Tuning a nanobody against an ArsR-type helix-turn-helix protein

The binder covers a mixed surface on its target, a bacterial HTH arsR-type domain-containing protein. The patch includes helices with acidic and polar side chains, strands bearing aromatic rings, and loops with proline, valine and lysine. The binder is a nanobody of 116 residues. All structures and outcomes here are computed predictions, and none comes from an experiment.

Target sequence: MELNEKLFKALANKTRLEILRWLKDPENEIHVPTCVPISEEIKDYGGVCVSDLVNQSGLAQSTVSSYLNLLVEADLLIAVRHGKWTFYRRNEVAIQKLGALIKEEL

Starting nanobody: QVQLVESGGGLVQPRGSLRLSCAASGFLSDILFVSWYRQAPGKEREMVSTIRIEDGKTNYSDSVKGRFTISRDNAKNTVYLHMNSLKPEDTAVYYCNAKLQYDNPWGQGTQVTVSS

The predicted pose of the binder on its target:
Amino acid sequence: MELNEKLFKALANKTRLEILRWLKDPENEIHVPTCVPISEEIKDYGGVCVSDLVNQSGLAQSTVSSYLNLLVEADLLIAVRHGKWTFYRRNEVAIQKLGALIKEEL
Amino acid sequence: QVQLVESGGGLVQPRGSLRLSCAASGFLSDILFVSWYRQAPGKEREMVSTIRIEDGKTNYSDSVKGRFTISRDNAKNTVYLHMNSLKPEDTAVYYCNAKLQYDNPWGQGTQVTVSS
């Protein structure tokens, strides 16, 4: 994790910030009526399915996928593969380092 | 991309049984979960039962546990809800839902009416 333009560009979007917030406490923040319990999904797959984030945001699938890729490329999210499915969670270690870097270098 | 069609609803007497079907237009192997929900008039849609397609793990709401059974037939790309010991409070439109990678399609619903 380095403080660089790529990182700040990844954060400079309302919906991408909301995704990070939702994934901090997804069981309480993600309110999709079609879901199997989010807790079971996280327990068994290590993250939240893309379809949950699409439904929560109300955005097009391609937009949400692009946002998730930007956040993964910035080391803010971790993508977990299970067969053909991809699940996402926060990179809590990297986010903690980000906070420390901001304090020390800015 | 995946379409779901419910069938098997109808009028039934208390303590009776029904089997609902949820037929998928695609393969069940492309689906992570299939769930049954129900909605009575003037009420919120509520979860009834869920099956994970990969391994067949099931979950049930407390209101139907022990009376309803969810199952799948991968060869027919169909999920079933076997409803036993039906009660008037089970009267609702029953919907199936699928969770895929990028989409959560719903069926159009099938009416179940339990007359007292």
């Amino acid at each position: 994790m380095e403080l660089n333009e790529k990182l700040f560009k990844a954060l400079a979007n309302k919906t991408r910030l909301e995704i990070l917030r939702w994934l901090k406490d997804p069981e309480n923040e993600i309110h999709v009526p079609t879901c199997v319990p989010i807790s079971e999904e996280i327990k068994d797959y290590g993250g939240v399915c893309v379809s949950d984030l699409v439904n929560q945001s109300g955005l097009a699938q391609s937009t949400v996928s692009s946002y998730l890729n930007l956040l993964v490329e910035a080391d803010l999210l971790i993508a977990v593969r299970h067969g053909k499915w991809t699940f996402y969670r926060r990179n809590e270690v990297a986010i903690q380092k980000l906070g420390a870097l901001i304090k020390e270098e800015l | 991309q995946v379409q779901l069609v419910e069938s098997g609803g109808g009028l039934v007497q208390p303590r009776g049984s029904l089997r609902l079907s949820c037929a998928a237009s695609g393969f069940l192997s492309d689906i992570l979960f299939v769930s049954w929900y129900r909605q009575a008039p003037g009420k919120e849609r509520e979860m009834v039962s869920t099956i994970r397609i990969e391994d067949g793990k099931t979950n049930y709401s407390d209101s139907v546990k022990g009376r309803f059974t969810i199952s799948r037939d991968n060869a027919k790309n169909t999920v079933y809800l076997h409803m036993n010991s039906l009660k008037p409070e089970d009267t609702a439109v029953y919907y199936c839902n699928a969770k895929l990678q990028y989409d959560n399609p719903w069926g159009q619903g099938t009416q179940v009416t339990v007359s007292s």

Residues are numbered sequentially along each chain, not by an antibody scheme. The nanobody meets the target through its three binding loops, CDR1, CDR2 and CDR3, and part of its framework. Each step changes the current lead, the best design so far, and is compared with it. The starting nanobody is the first lead.

Problem. The first step makes the change N97R in the nanobody's CDR3. What happens to predicted binding?

Solution. It stays about the same. N97 only grazes target T34, and the longer arginine merely brushes target P33 and N55. The new positive charge finds no acidic partner, so little seems to be gained or lost. The change is not kept.

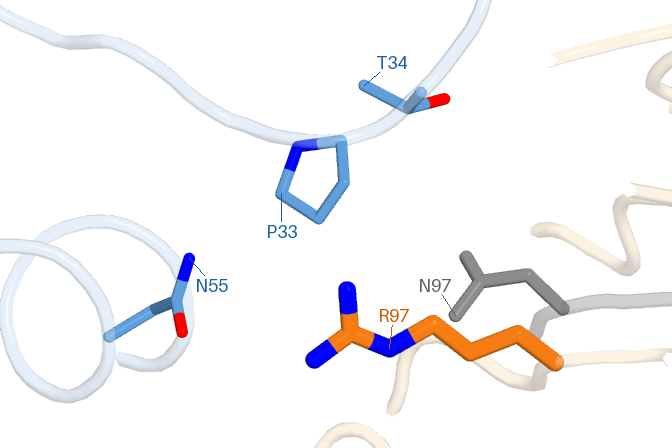
N97R is shown near target P33, T34 and N55, with the old side chain in gray, the new one in orange and target residues in blue. Throughout, dashed lines are the polar contacts of just the one model drawn; the discussion ignores those that don't recur across predictions.

Problem. What does T50S, in CDR2, do to the complex?

Solution. Predicted affinity is essentially unchanged. T50 rests against target V36, whereas serine, smaller by a methyl group, has only glancing contact with target C35 and V36. That packing apparently contributes little. The lead keeps its threonine.

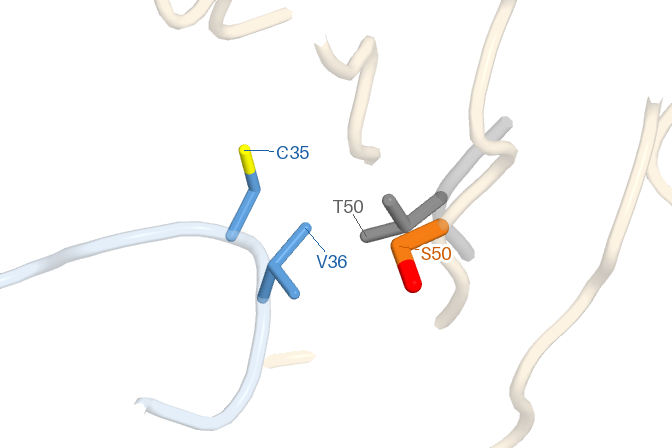
T50S is shown beside target C35 and V36.

Problem. The next step combines D30E in CDR1 with R52T in CDR2. How does the pair fare?

Solution. Computed binding goes down. In the lead, D30 forms a salt bridge with target K84, and R52 forms one with target D44. Glutamate keeps the negative charge but moves it outward, while threonine is short and neutral and cannot replace arginine in an ion pair. The variant cannot be placed reliably on the target, so its contacts are unknown and the loss cannot be assigned to either change. Both are dropped.

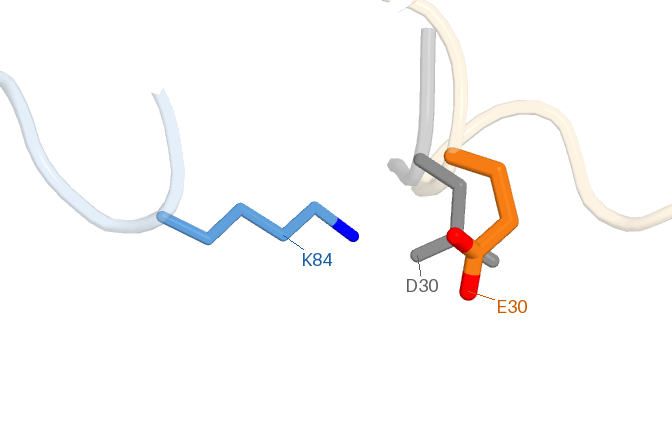
D30E is shown with target K84.

Problem. Does D103E, in CDR3, alter predicted affinity?

Solution. Not appreciably. Aspartate and glutamate both make only marginal contact with target S51. Lengthening an acid that has no real partner seems to matter little, and the lead stays as it is.

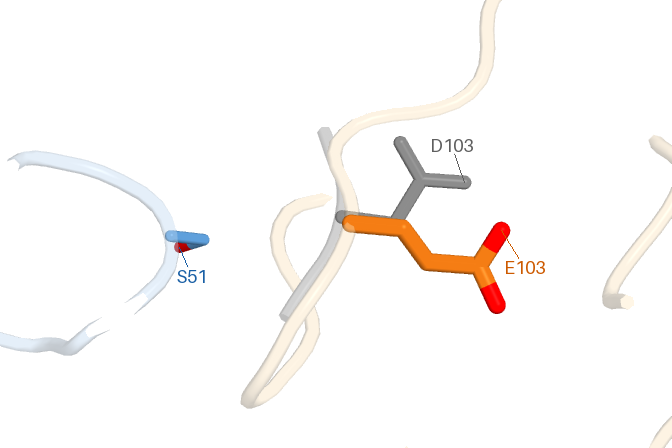
D103E is shown near target S51.

Problem. What follows from making R52Y and K57T together in CDR2?

Solution. The design is predicted to bind much more weakly. R52 pairs with target D44, and K57 with target E40 and D44, so these changes remove positive charges facing an acidic helix. The model settles on no trustworthy arrangement for the variant. Lost charge pairing is a likely cause, and it fits the earlier step containing R52T, though neither step tests position 52 alone. The pair is rejected.

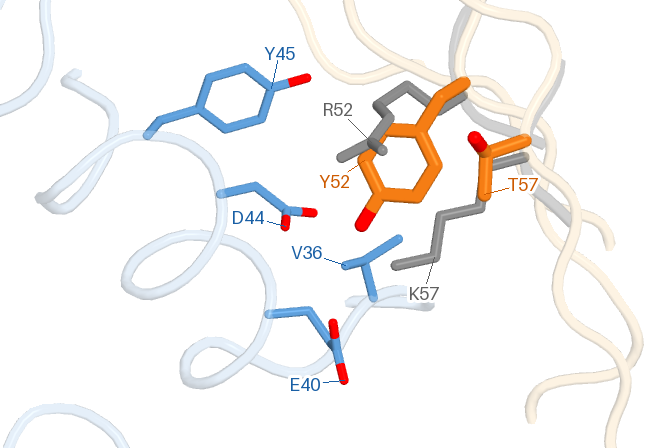
R52Y and K57T are shown with target V36, E40, D44 and Y45.

Problem. Q101Y puts an aromatic ring into CDR3. What is the effect?

Solution. The change is predicted to destabilize the complex. Q101 makes a backbone-to-backbone hydrogen bond with target S51, lies against target W85 and T86, and hydrogen-bonds through its side chain to the T86 backbone. Tyrosine is bulkier and lacks the amide, so it probably cannot reproduce this fit, although the variant's binding geometry is too uncertain to inspect. Glutamine stays.

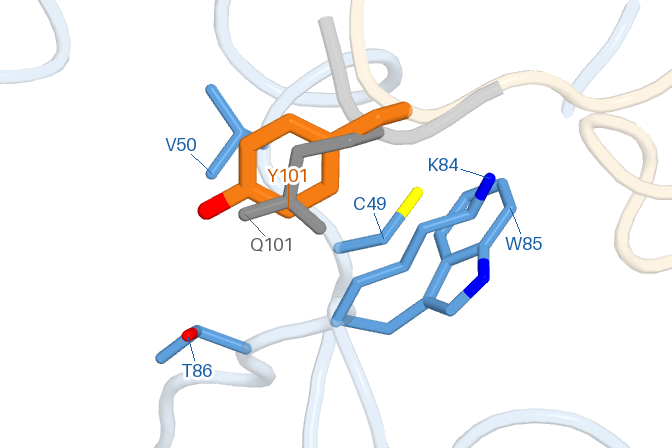
Q101Y is shown among target C49, V50, K84, W85 and T86.

Problem. What about a smaller residue at the same position, Q101V?

Solution. Predicted affinity decreases, and the variant has no dependable modelled position on the target. Valine's side chain cannot hydrogen-bond to the backbone of target T86. Since a large replacement and a small one both lose ground, the site probably favors glutamine's particular reach and polar tip. The lead is unchanged.

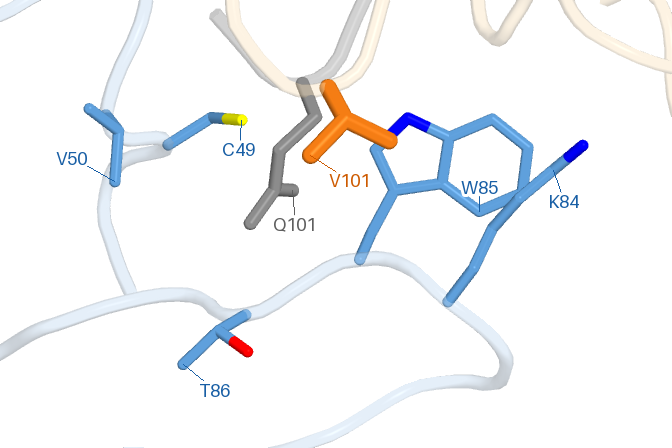
Q101V is shown among target C49, V50, K84, W85 and T86.

Problem. How does the complex respond to E54F in CDR2?

Solution. Computed binding falls sharply. E54 hydrogen-bonds to target Y45 and H82. Both partners are aromatic, but glutamate engages their polar groups, which phenylalanine cannot do in the same way. Losing those bonds is a plausible explanation, though the prediction leaves the new contacts unresolved. The change is discarded.

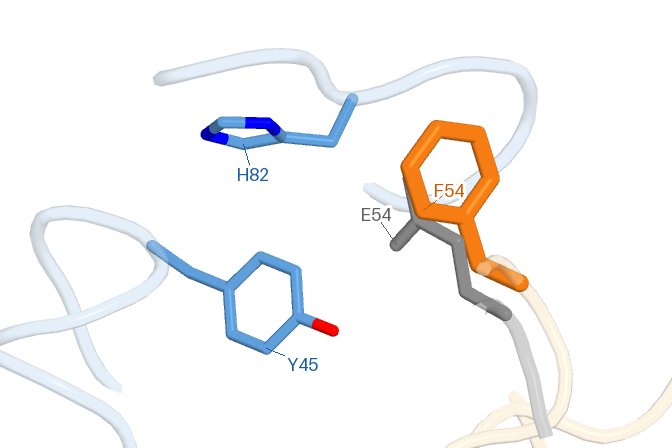
E54F is shown with target Y45 and H82.

Problem. L32I swaps a CDR1 leucine for its isomer. What does that do?

Solution. The nanobody is predicted to bind more tightly. Both side chains pack against target Y45, W85 and F87, an aromatic cluster suited to a hydrophobic partner. The differences lie elsewhere. Binder F33 leaves target V36 for E40 and E41, binder R52 gains packing against target D44, and binder Y37 loses its hydrogen bond to the target C35 backbone. Isoleucine branches closer to the backbone and may seat the loop differently, but the contacts do not single out a cause. This design becomes the current lead.

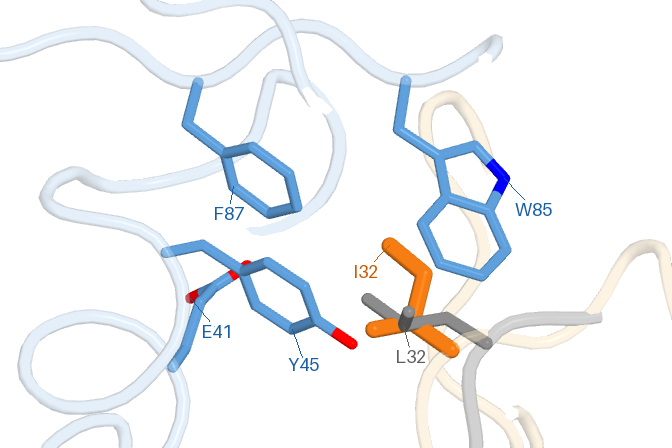
L32I is shown with target E41, Y45, W85 and F87.

Problem. With I32 in place, what comes of D103Y and N104T in CDR3?

Solution. Together they are predicted to stabilize the complex. Position 103 just skims target S51 before and after. N104, which in the current lead only brushes target S51 and N55, gives way to a threonine that hydrogen-bonds to N55. The new bond may help, as may removing a negative charge near a largely acidic surface, but this step cannot separate the two changes. Both are carried forward.

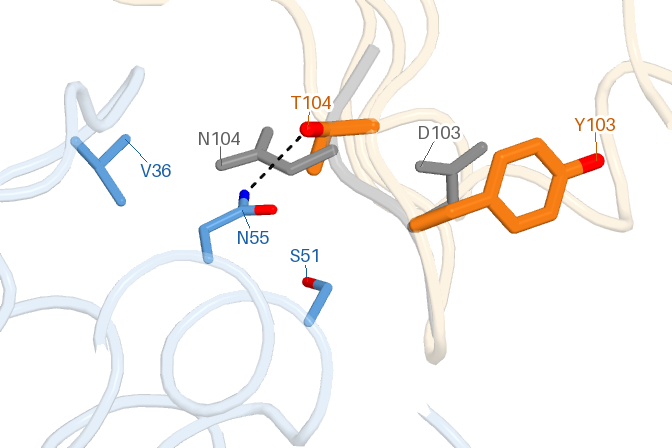
N104T and D103Y are shown with target V36, S51 and N55.

Problem. E54Y offers CDR2 a ring with a hydroxyl group. How does it compare with the current lead?

Solution. It is predicted to bind more weakly. In the lead, E54 both hydrogen-bonds to target H82 and presses against it. Tyrosine loses these contacts and only grazes target Y45. As with phenylalanine, a ring seems a poor substitute for the carboxylate, so E54 remains.

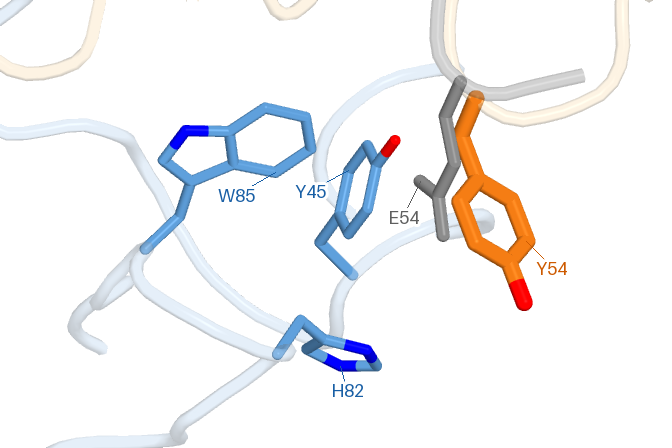
E54Y is shown with target Y45, H82 and W85.

Problem. What happens when I32Y in CDR1 is paired with E54Q in CDR2?

Solution. Predicted affinity decreases greatly. I32 in the current lead packs against target Y45 and W85, and Y32 adds F87. Q54, however, loses the hydrogen bond to target H82 and scarcely touches it. Elsewhere, binder S35 and Y37 gain packing against target C35, while binder F33 loses target Y45. The lost hydrogen bond echoes the other results at position 54, but the bulkier Y32 may also contribute. Neither change is kept.

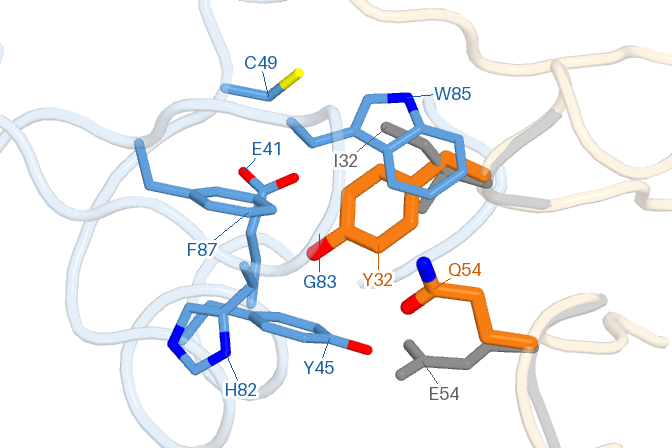
I32Y and E54Q are shown with target E41, Y45, H82, W85 and F87.

Problem. What is the effect of L100Y in CDR3?

Solution. Computed binding goes down. Position 100 hydrogen-bonds to target S51 through its backbone, and tyrosine preserves that bond without adding a contact. Farther away, binder F33 loses its packing against target Y45, and binder K57 loses its salt bridge to target D44. The larger ring may shift the nanobody indirectly, but the local contacts do not explain the result. Leucine is retained.

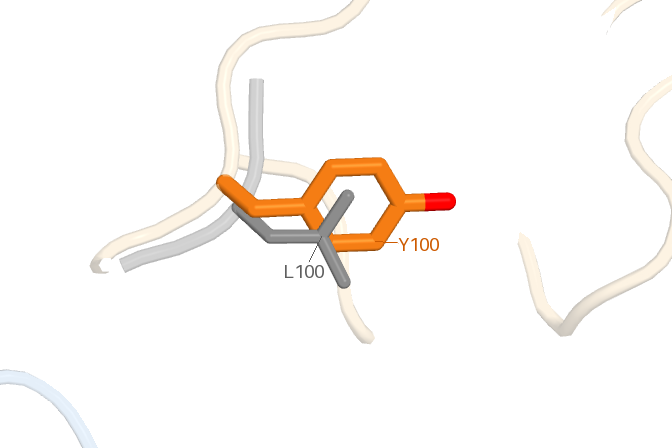
L100Y is shown with no target residue close enough to be drawn.

Problem. This step joins S29T in CDR1 to Y102V in CDR3. Which way does predicted binding move?

Solution. It weakens. Position 29 keeps its backbone hydrogen bond to target K84. Y102 spans target V50 and Q61, whereas the shorter valine reaches only Q61. Binder N59 gains a hydrogen bond to target E40, evidently not enough to compensate. Lost packing against V50 is the likeliest explanation, though Y102V is not tested alone. The lead stands.

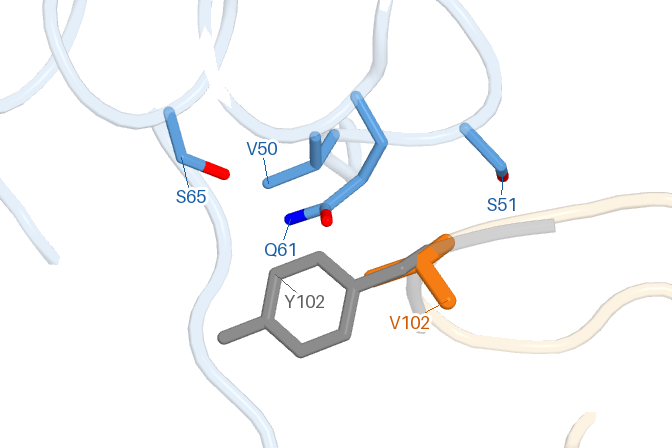
Y102V is shown with target V50, S51, Q61 and S65.

Problem. E54R in CDR2 and L100R in CDR3 both introduce arginine. How does the design fare?

Solution. The pair is predicted to destabilize the complex severely, and no reliable bound structure emerges. E54R reverses the charge of the side chain that hydrogen-bonds to target H82. L100R adds length and charge at a position whose backbone bonds to target S51. Each position has already lost ground with a tyrosine, so either change or both could be responsible. Both are set aside.

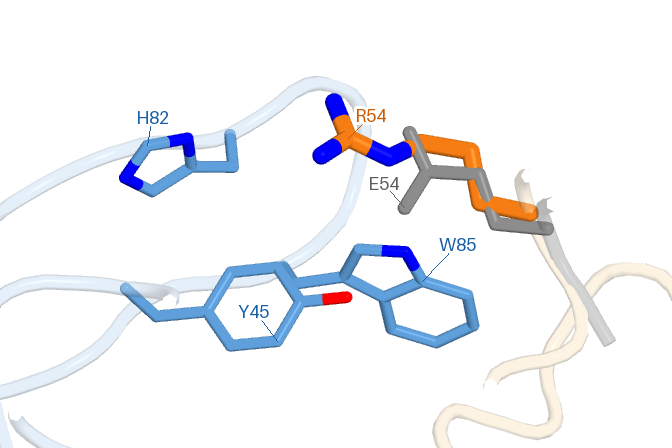
E54R is shown with target Y45, H82 and W85.

Problem. F33R places an arginine in CDR1. What is the result?

Solution. Predicted affinity increases. F33 in the current lead packs against target V36 and Y45. Arginine instead lies against target P37 and forms a salt bridge with target E41, while neighboring binder I32 loses its contact with target Y45. A long side chain with a positive tip can both pack and pair with an acid, which appears to outweigh the lost hydrophobic contacts. The change is kept.

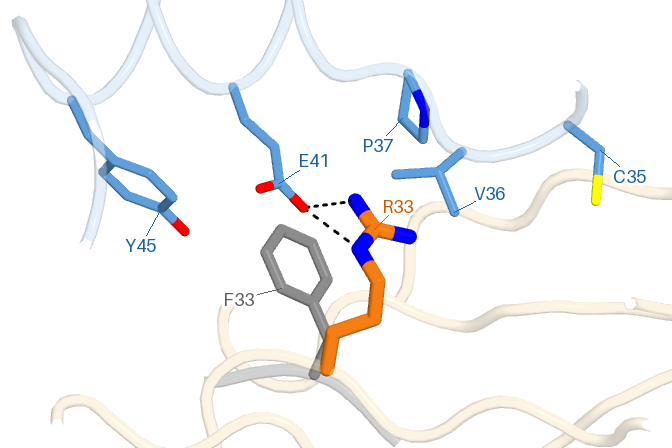
F33R is shown with target C35, V36, P37, E41 and Y45.

The best design overall carries L32I, F33R, D103Y and N104T. It is predicted to bind far more tightly than the starting nanobody, and its interface is modelled with confidence.

Final nanobody: QVQLVESGGGLVQPRGSLRLSCAASGFLSDIIRVSWYRQAPGKEREMVSTIRIEDGKTNYSDSVKGRFTISRDNAKNTVYLHMNSLKPEDTAVYYCNAKLQYYTPWGQGTQVTVSS

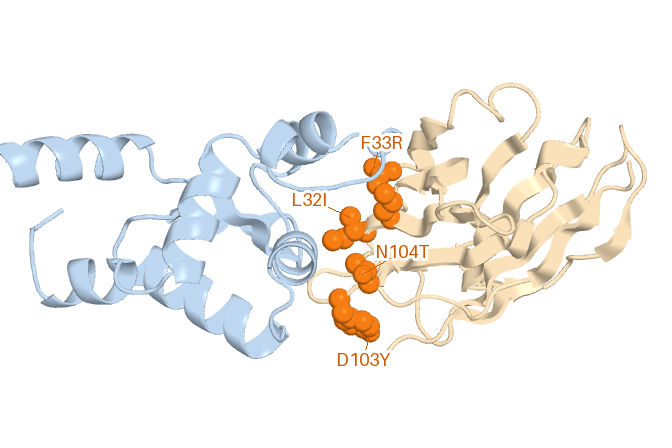
The whole final complex is shown with the target in pale blue, the binder in pale orange and the side chains that differ from the start as orange spheres.

The predictions favor a binder that meets the target's acidic residues with long, positive side chains. In the final design, binder R33 pairs with target E41, R52 with D44, K57 with E40, and K99 with E41 and D52. Of these, only R33 is supported by a single change. Charge needs a partner, since arginine at binder position 97 brings no computed gain. Acids have their places too, with binder D30 opposite target K84 and binder E54 hydrogen-bonding to target H82 and Y45.

Against target W85, the predictions prefer isoleucine to leucine at binder position 32. In CDR3, they favor keeping the backbone of L100 and Q101 against target S51, the Q101 amide on the target T86 backbone, and the Y102 ring across target V50 and Q61. Binder Y103 and T104 are favored as a pair, with the threonine bonding to target N55. Binder positions 50, 97 and 103 tolerate the single changes tried.

The computed results argue against replacing binder E54 or Q101, enlarging L100, or removing the positive charges of R52 and K57 together. Shrinking Y102 also looks risky, although that evidence comes from a paired change.